# Editing an antibody Fv against a DM13 domain-containing protein

The target is a DM13 domain-containing protein from Candidatus Peregrinibacteria.

Target sequence: MKKTLIASVALLTLTACQGKSGNEQELSYLLENPLFAERYSEAMVDTMVELEIYEDPITNDEAKMKIIDKTKEKWLEVAQKSRADQRNGSKGSFTAIKEFTTGEVLFSDGKIYISPDFVSAPGPSLHFFLSTVVDPRDAAFPDETAIDIGLMRSNLGTSRYDVTTDVEPIKYRTLVLFDTELERIYGFAQISPLYK

Starting Fv, with the heavy (H:) and light (L:) chains each numbered sequentially: VH: QVQLQQPGAELVKPGASVKLSCKASGYTLNNHFIHWVKQRPGRGLEWIGRIYFSLGITAYNEKFKSKATLTVDKPSSTAYMALSSLTSADSAVYYCARSASPHGFGLGYWGQGTTLTVSS VL: QAVVTQESALTTSPGETVTLTCRSSTGAVTDGNLANWVQEKPDHLFTGLIGGTSNRIPGVPARFSGSLIGDKAALTITGGQTEDEAIYFCALLLSGIRVFGGGTKLTVL

None of these antibodies has been made or assayed, so every structure and binding effect here is a prediction.

## H:N31D and H:I57S

Together, H:N31D and H:I57S are predicted to weaken binding sharply. In the parent sequence, the best design so far, H:N31 in CDR-H1 grazes the target's D148, while H:I57 in CDR-H2 rests against P142, F178 and E183 (target residues carry no prefix). The variant has no reliable modelled placement. Aspartate may repel D148, and serine may be too small and polar to replace isoleucine, but the two effects cannot be separated. Both edits are dropped.

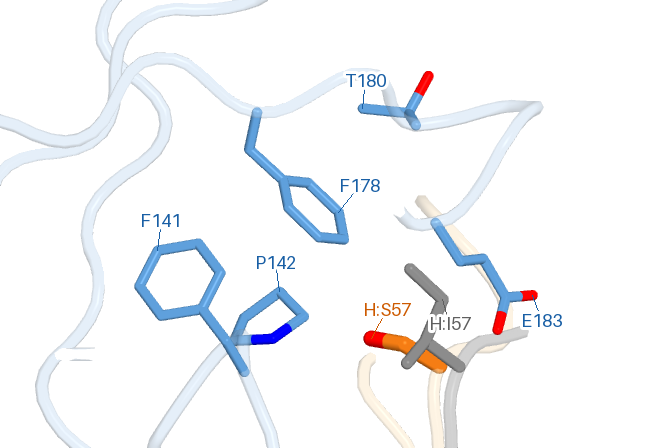
H:I57S near target P142, F178 and E183, with the variant laid onto the earlier pose, the old side chain in gray, the new one in orange and target residues in blue. Throughout, dashed lines are the polar contacts of just the one model drawn; some don't hold up in repeat predictions, and the text doesn't count them.

## H:F33L

H:F33L leaves predicted binding essentially unchanged. The phenylalanine in CDR-H1 lies across P142, D143 and E144, whereas leucine reaches only E144. Meanwhile, H:Y52 gains contact with P142 and H:L55 with F129, which may offset the loss. The parent sequence keeps H:F33.

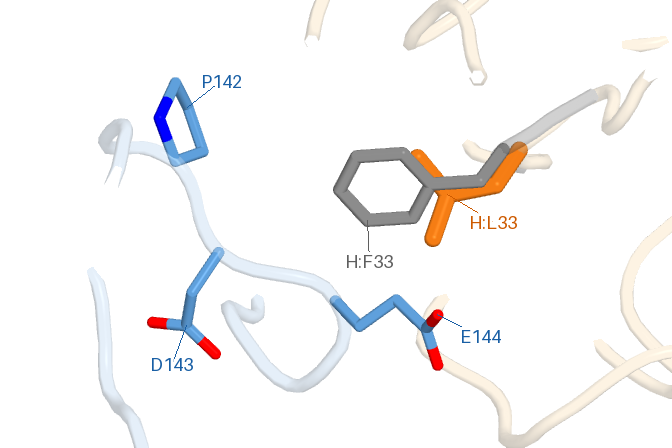
H:F33L beside target P142, D143 and E144.

## H:P102M

H:P102M is predicted to strengthen binding. This CDR-H3 proline makes no lasting contact with the target, while the longer, flexible methionine reaches D166. Elsewhere, H:Y52 gains a hydrogen bond to the D148 backbone and H:L55 meets F129. The benefit may come from added reach, from a freer loop backbone, or from both. The variant becomes the parent sequence.

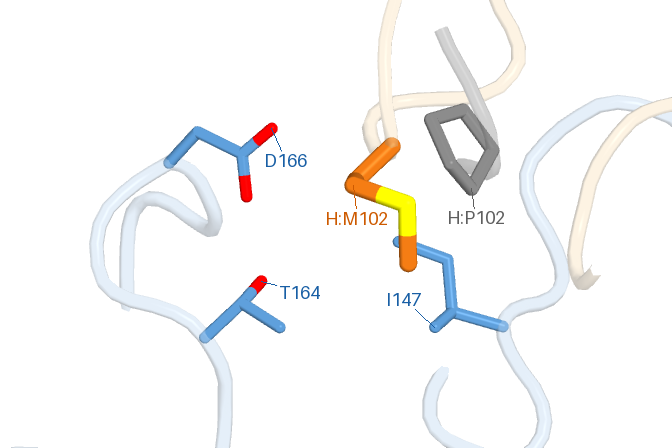
H:P102M with target I147, T164 and D166.

## H:F105Y and L:L93A

Pairing H:F105Y with L:L93A has no clear effect on predicted binding. Either aromatic ring at H:105 in CDR-H3 sits against T145, and the tyrosine hydroxyl adds no evident interaction. In CDR-L3, shortening L:L93 to alanine removes only a glancing contact with E144. Neither edit is kept.

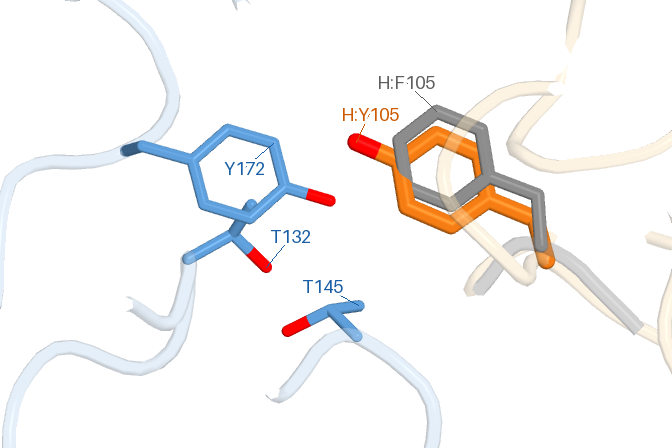
H:F105Y near target T132, T145 and Y172.

## H:F33Q, H:H35R and H:G106N

The combination of H:F33Q, H:H35R and H:G106N is predicted to weaken binding severely. All three original residues meet E144: H:F33 also covers P142 and D143, H:H35 lies against it, and H:G106 just brushes it. No dependable pose emerges for the variant. Arginine might seem a natural partner for glutamate, but enlarging two neighbors while removing an aromatic ring could disrupt the fit around E144. No single edit can be blamed, and the parent sequence stands.

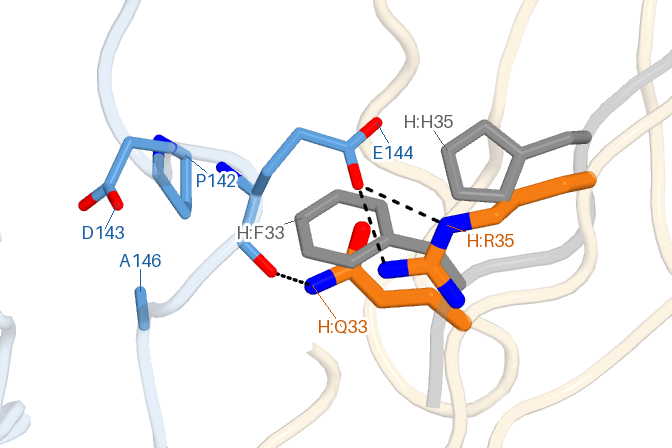
H:F33Q and H:H35R around target P142, D143, E144 and A146.

## H:Y52F, H:H103P and L:L94F

With H:Y52F, H:H103P and L:L94F, the variant is predicted to bind more strongly. In CDR-H2, H:Y52 touches P142 and D148 and hydrogen-bonds to the D148 backbone; phenylalanine retains only the packing with D148. In CDR-H3, H:H103 hydrogen-bonds to the D166 backbone and, through its own backbone, to Y172; proline instead leans on T145, which H:F105 now leaves. L:94 makes no steady contact as either residue.

The contacts do not explain the gain, since hydrogen bonds are lost. Proline may hold the loop in a useful shape, but no edit is isolated. All three enter the parent sequence.

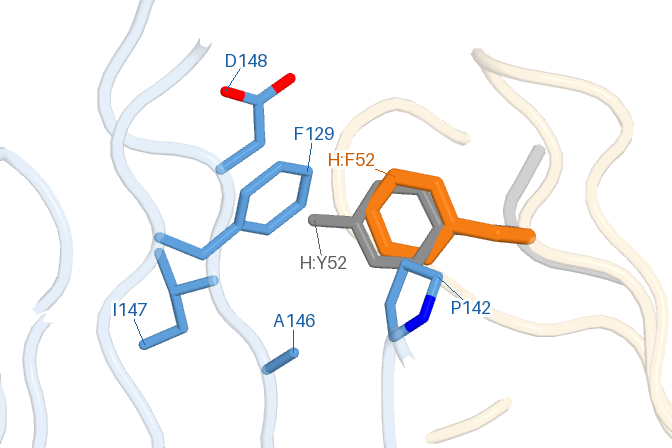
H:Y52F among target F129, P142, A146, I147 and D148.

## H:R50A, H:S101Y and L:R98D

Predicted binding falls steeply with H:R50A, H:S101Y and L:R98D. In the parent sequence, H:R50 in CDR-H2 hydrogen-bonds to the backbone of A140 and P142 and lies alongside E144, which forms a salt bridge with L:R98 in CDR-L3. H:S101 in CDR-H3 has no stable contact.

The variant cannot be placed with confidence. Removing both arginines and putting a negative charge beside E144 is a plausible cause, although the bulky tyrosine may contribute. The edits are discarded.

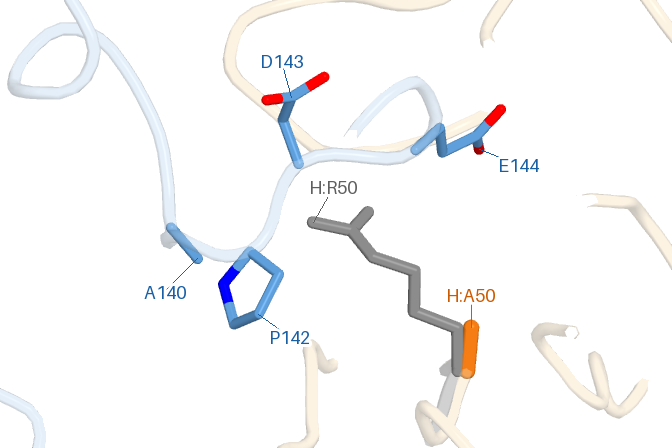
H:R50A near target A140, P142, D143 and E144, with the variant laid onto the earlier pose.

## H:S101T

H:S101T is predicted to be roughly neutral for binding. Threonine keeps the hydroxyl and adds a methyl group, but neither residue engages the target consistently in this loop. The parent sequence retains serine.

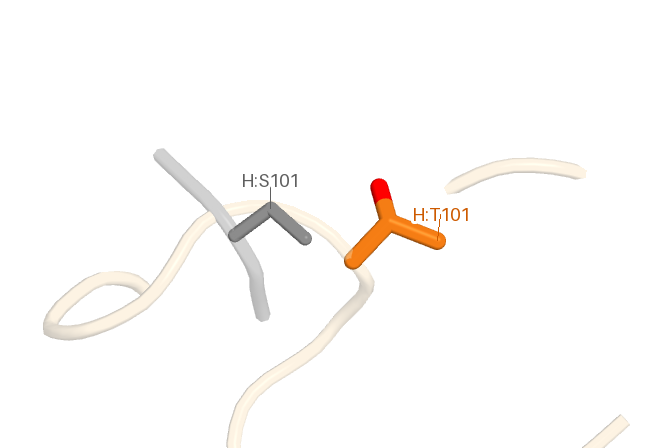
H:S101T, with no target residue close enough to be drawn.

## H:I57L

Predicted binding holds about level with H:I57L. Isoleucine contacts P142, F178 and E183, and leucine keeps P142 and E183 while trading F178 for T180. The patch seems to accept either branching pattern in a hydrophobic side chain of this size. H:I57 stays.

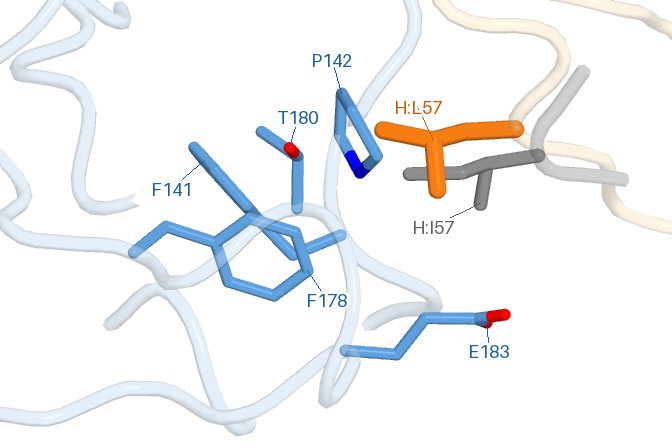
H:I57L with target P142, F178, T180 and E183.

## H:R50T, H:S101N and H:P103Q

Introducing H:R50T, H:S101N and H:P103Q is predicted to weaken binding greatly. Threonine is too short to reproduce the hydrogen bonds from H:R50 to the A140 and P142 backbone. Glutamine replaces the rigid proline that rests on T145, while H:S101 has no steady contact to lose. The variant finds no trustworthy pose. A second large drop involving H:R50 makes its loss a suspect, but the CDR-H3 edits cloud the picture. The parent sequence is unchanged.

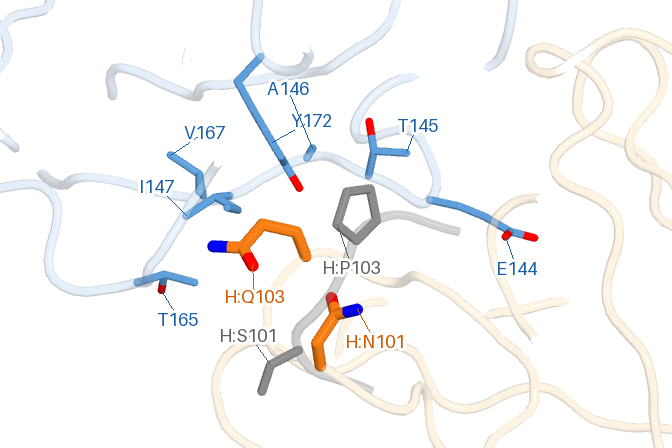
H:P103Q and H:S101N near target T145, I147, T165 and Y172, with the variant laid onto the earlier pose.

## H:R50G

On its own, H:R50G is predicted to weaken binding drastically. Glycine gives up the hydrogen bonds to the A140 and P142 backbone and the contact with E144, and H:F33 loses P142. New contacts appear, with H:F52 meeting F129, the L:G52 backbone bonding to K171 and L:S95 bonding to the D138 backbone, but they do not compensate.

Arginine's long, positively charged side chain can donate hydrogen bonds to backbone carbonyls while complementing an acidic loop. Losing that anchor could also account for the alanine and threonine variants. H:R50 is retained.

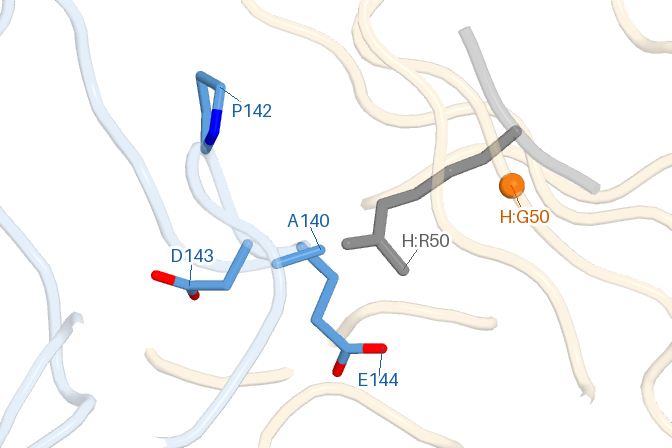
H:R50G beside target A140, P142, D143 and E144.

## H:F52I and H:I57P

A large loss of binding is predicted for H:F52I with H:I57P. In the parent sequence, H:F52 contacts D148, and H:I57 covers P142, F178 and E183. The variant's placement is too uncertain to give new contacts. Both replacements are nonpolar, which suggests that shape matters too: isoleucine lacks the flat ring, and proline may distort CDR-H2. Their separate effects are unknown, and neither is carried forward.

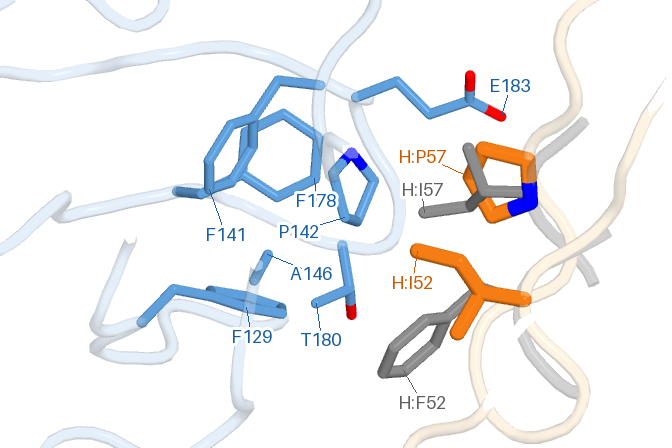
H:I57P and H:F52I near target F129, P142, F178 and E183, with the variant laid onto the earlier pose.

## L:S95K

L:S95K makes little difference to predicted binding. Serine and lysine at this CDR-L3 position both only skim D138 and A139. Lysine forms no salt bridge with D138, so an opposite charge nearby appears insufficient by itself. The parent sequence keeps serine.

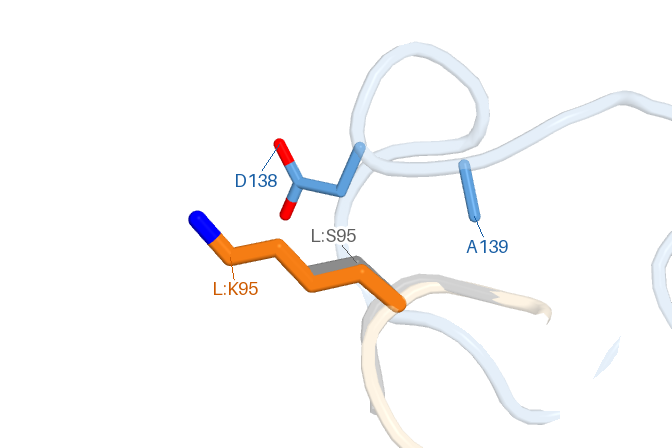
L:S95K next to target D138 and A139.

## H:G104P and L:I97L

The variant carrying H:G104P and L:I97L is predicted to strengthen binding. Neither new residue has a persistent target contact: H:104 loses glycine's faint touch on T145, and L:97 in CDR-L3 has none before or after. The gains lie elsewhere, as H:S101 settles against T145 and hydrogen-bonds to the A146 backbone, and H:F52 reaches F129.

A second consecutive proline may stiffen CDR-H3 in a shape that presents H:S101 to the target, though the light-chain edit could also contribute. Both join the parent sequence.

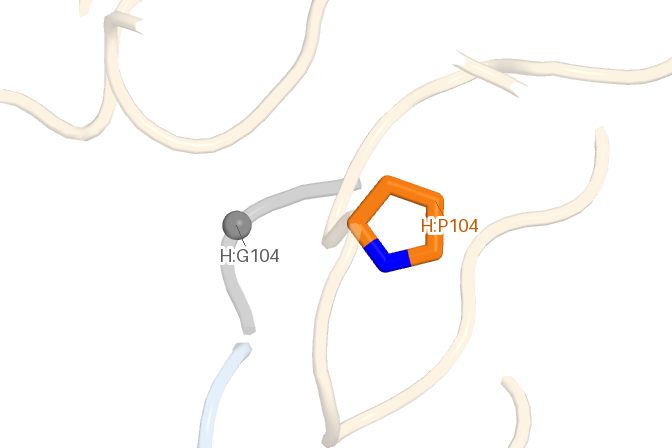
H:G104P, with the old binder laid onto the new pose and no target residue close enough to be drawn.

## H:F52W, H:M102V and L:S95R

H:F52W, H:M102V and L:S95R together are predicted to weaken binding. Tryptophan keeps phenylalanine's contacts with F129 and P142 but exchanges D148 for A146. Valine keeps methionine's contact with T165 and adds I147. Arginine forms a salt bridge with D138, in place of the backbone-to-backbone hydrogen bond between L:S95 and A140.

Beyond the edited positions, H:F33 loses P142 and H:S101 loses I147. The new residues may shift the fit enough to outweigh the salt bridge, though it is unclear which is responsible. The variant is set aside.

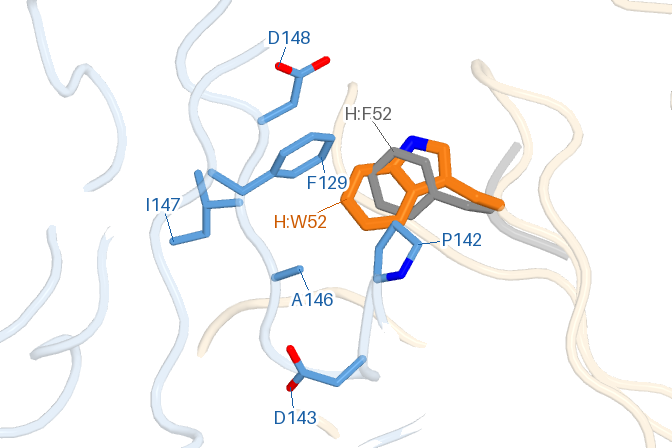
H:F52W among target F129, P142, A146 and D148.

## H:H35L

H:H35L is predicted to weaken binding. Histidine in CDR-H1 sits against E144, whereas leucine makes no sustained target contact. H:F52 also loses F129, H:S101 loses I147, and the backbone bond between L:S95 and A140 disappears. A compact polar ring probably suits the space beside this glutamate better than leucine or the longer arginine tried earlier in combination. H:H35 remains.

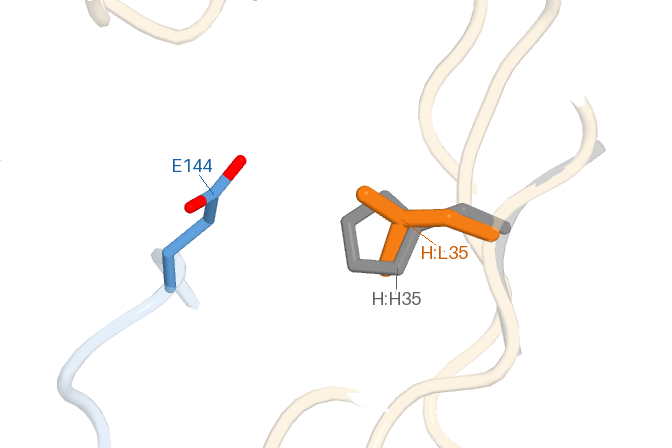
H:H35L beside target E144.

## The final design

The best design carries H:Y52F, H:P102M, H:H103P, H:G104P, L:L94F and L:I97L. It has a confidently modelled interface and is predicted to bind far more strongly than the starting Fv.

Final sequence: VH: QVQLQQPGAELVKPGASVKLSCKASGYTLNNHFIHWVKQRPGRGLEWIGRIFFSLGITAYNEKFKSKATLTVDKPSSTAYMALSSLTSADSAVYYCARSASMPPFGLGYWGQGTTLTVSS VL: QAVVTQESALTTSPGETVTLTCRSSTGAVTDGNLANWVQEKPDHLFTGLIGGTSNRIPGVPARFSGSLIGDKAALTITGGQTEDEAIYFCALLFSGLRVFGGGTKLTVL

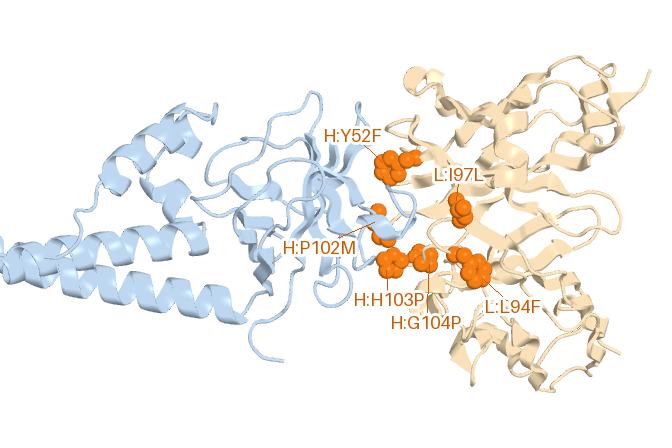
The whole final complex, with the target in pale blue, the binder in pale orange and side chains that differ from the start as orange spheres.

## What the predictions favor against this target

The interface centers on the target loop from A140 to A146. The predictions favor arginine at H:50, which hydrogen-bonds to the loop's backbone and forms a salt bridge with E144, and histidine at H:35. Single edits support both choices. L:R98 also pairs with E144, though it is changed only in combination.

Around this center, they favor nonpolar packing: phenylalanine or leucine at H:33, phenylalanine at H:52, H:L55 against F129 and T180, and isoleucine or leucine at H:57. In CDR-H3, methionine at H:102 gives a predicted gain by itself. Prolines at H:103 and H:104 arrive with other edits and may help position H:S101 against T145, A146 and I147, while H:105 accepts phenylalanine or tyrosine.

Avoid removing H:R50 or putting leucine at H:35. On the weaker evidence of combined edits, be wary of acidic residues facing E144 or D148, crowding around E144, serine or proline at H:57, and isoleucine or tryptophan at H:52. Positive charge at L:95 brings no predicted advantage in either variant that carries it, even when a salt bridge forms.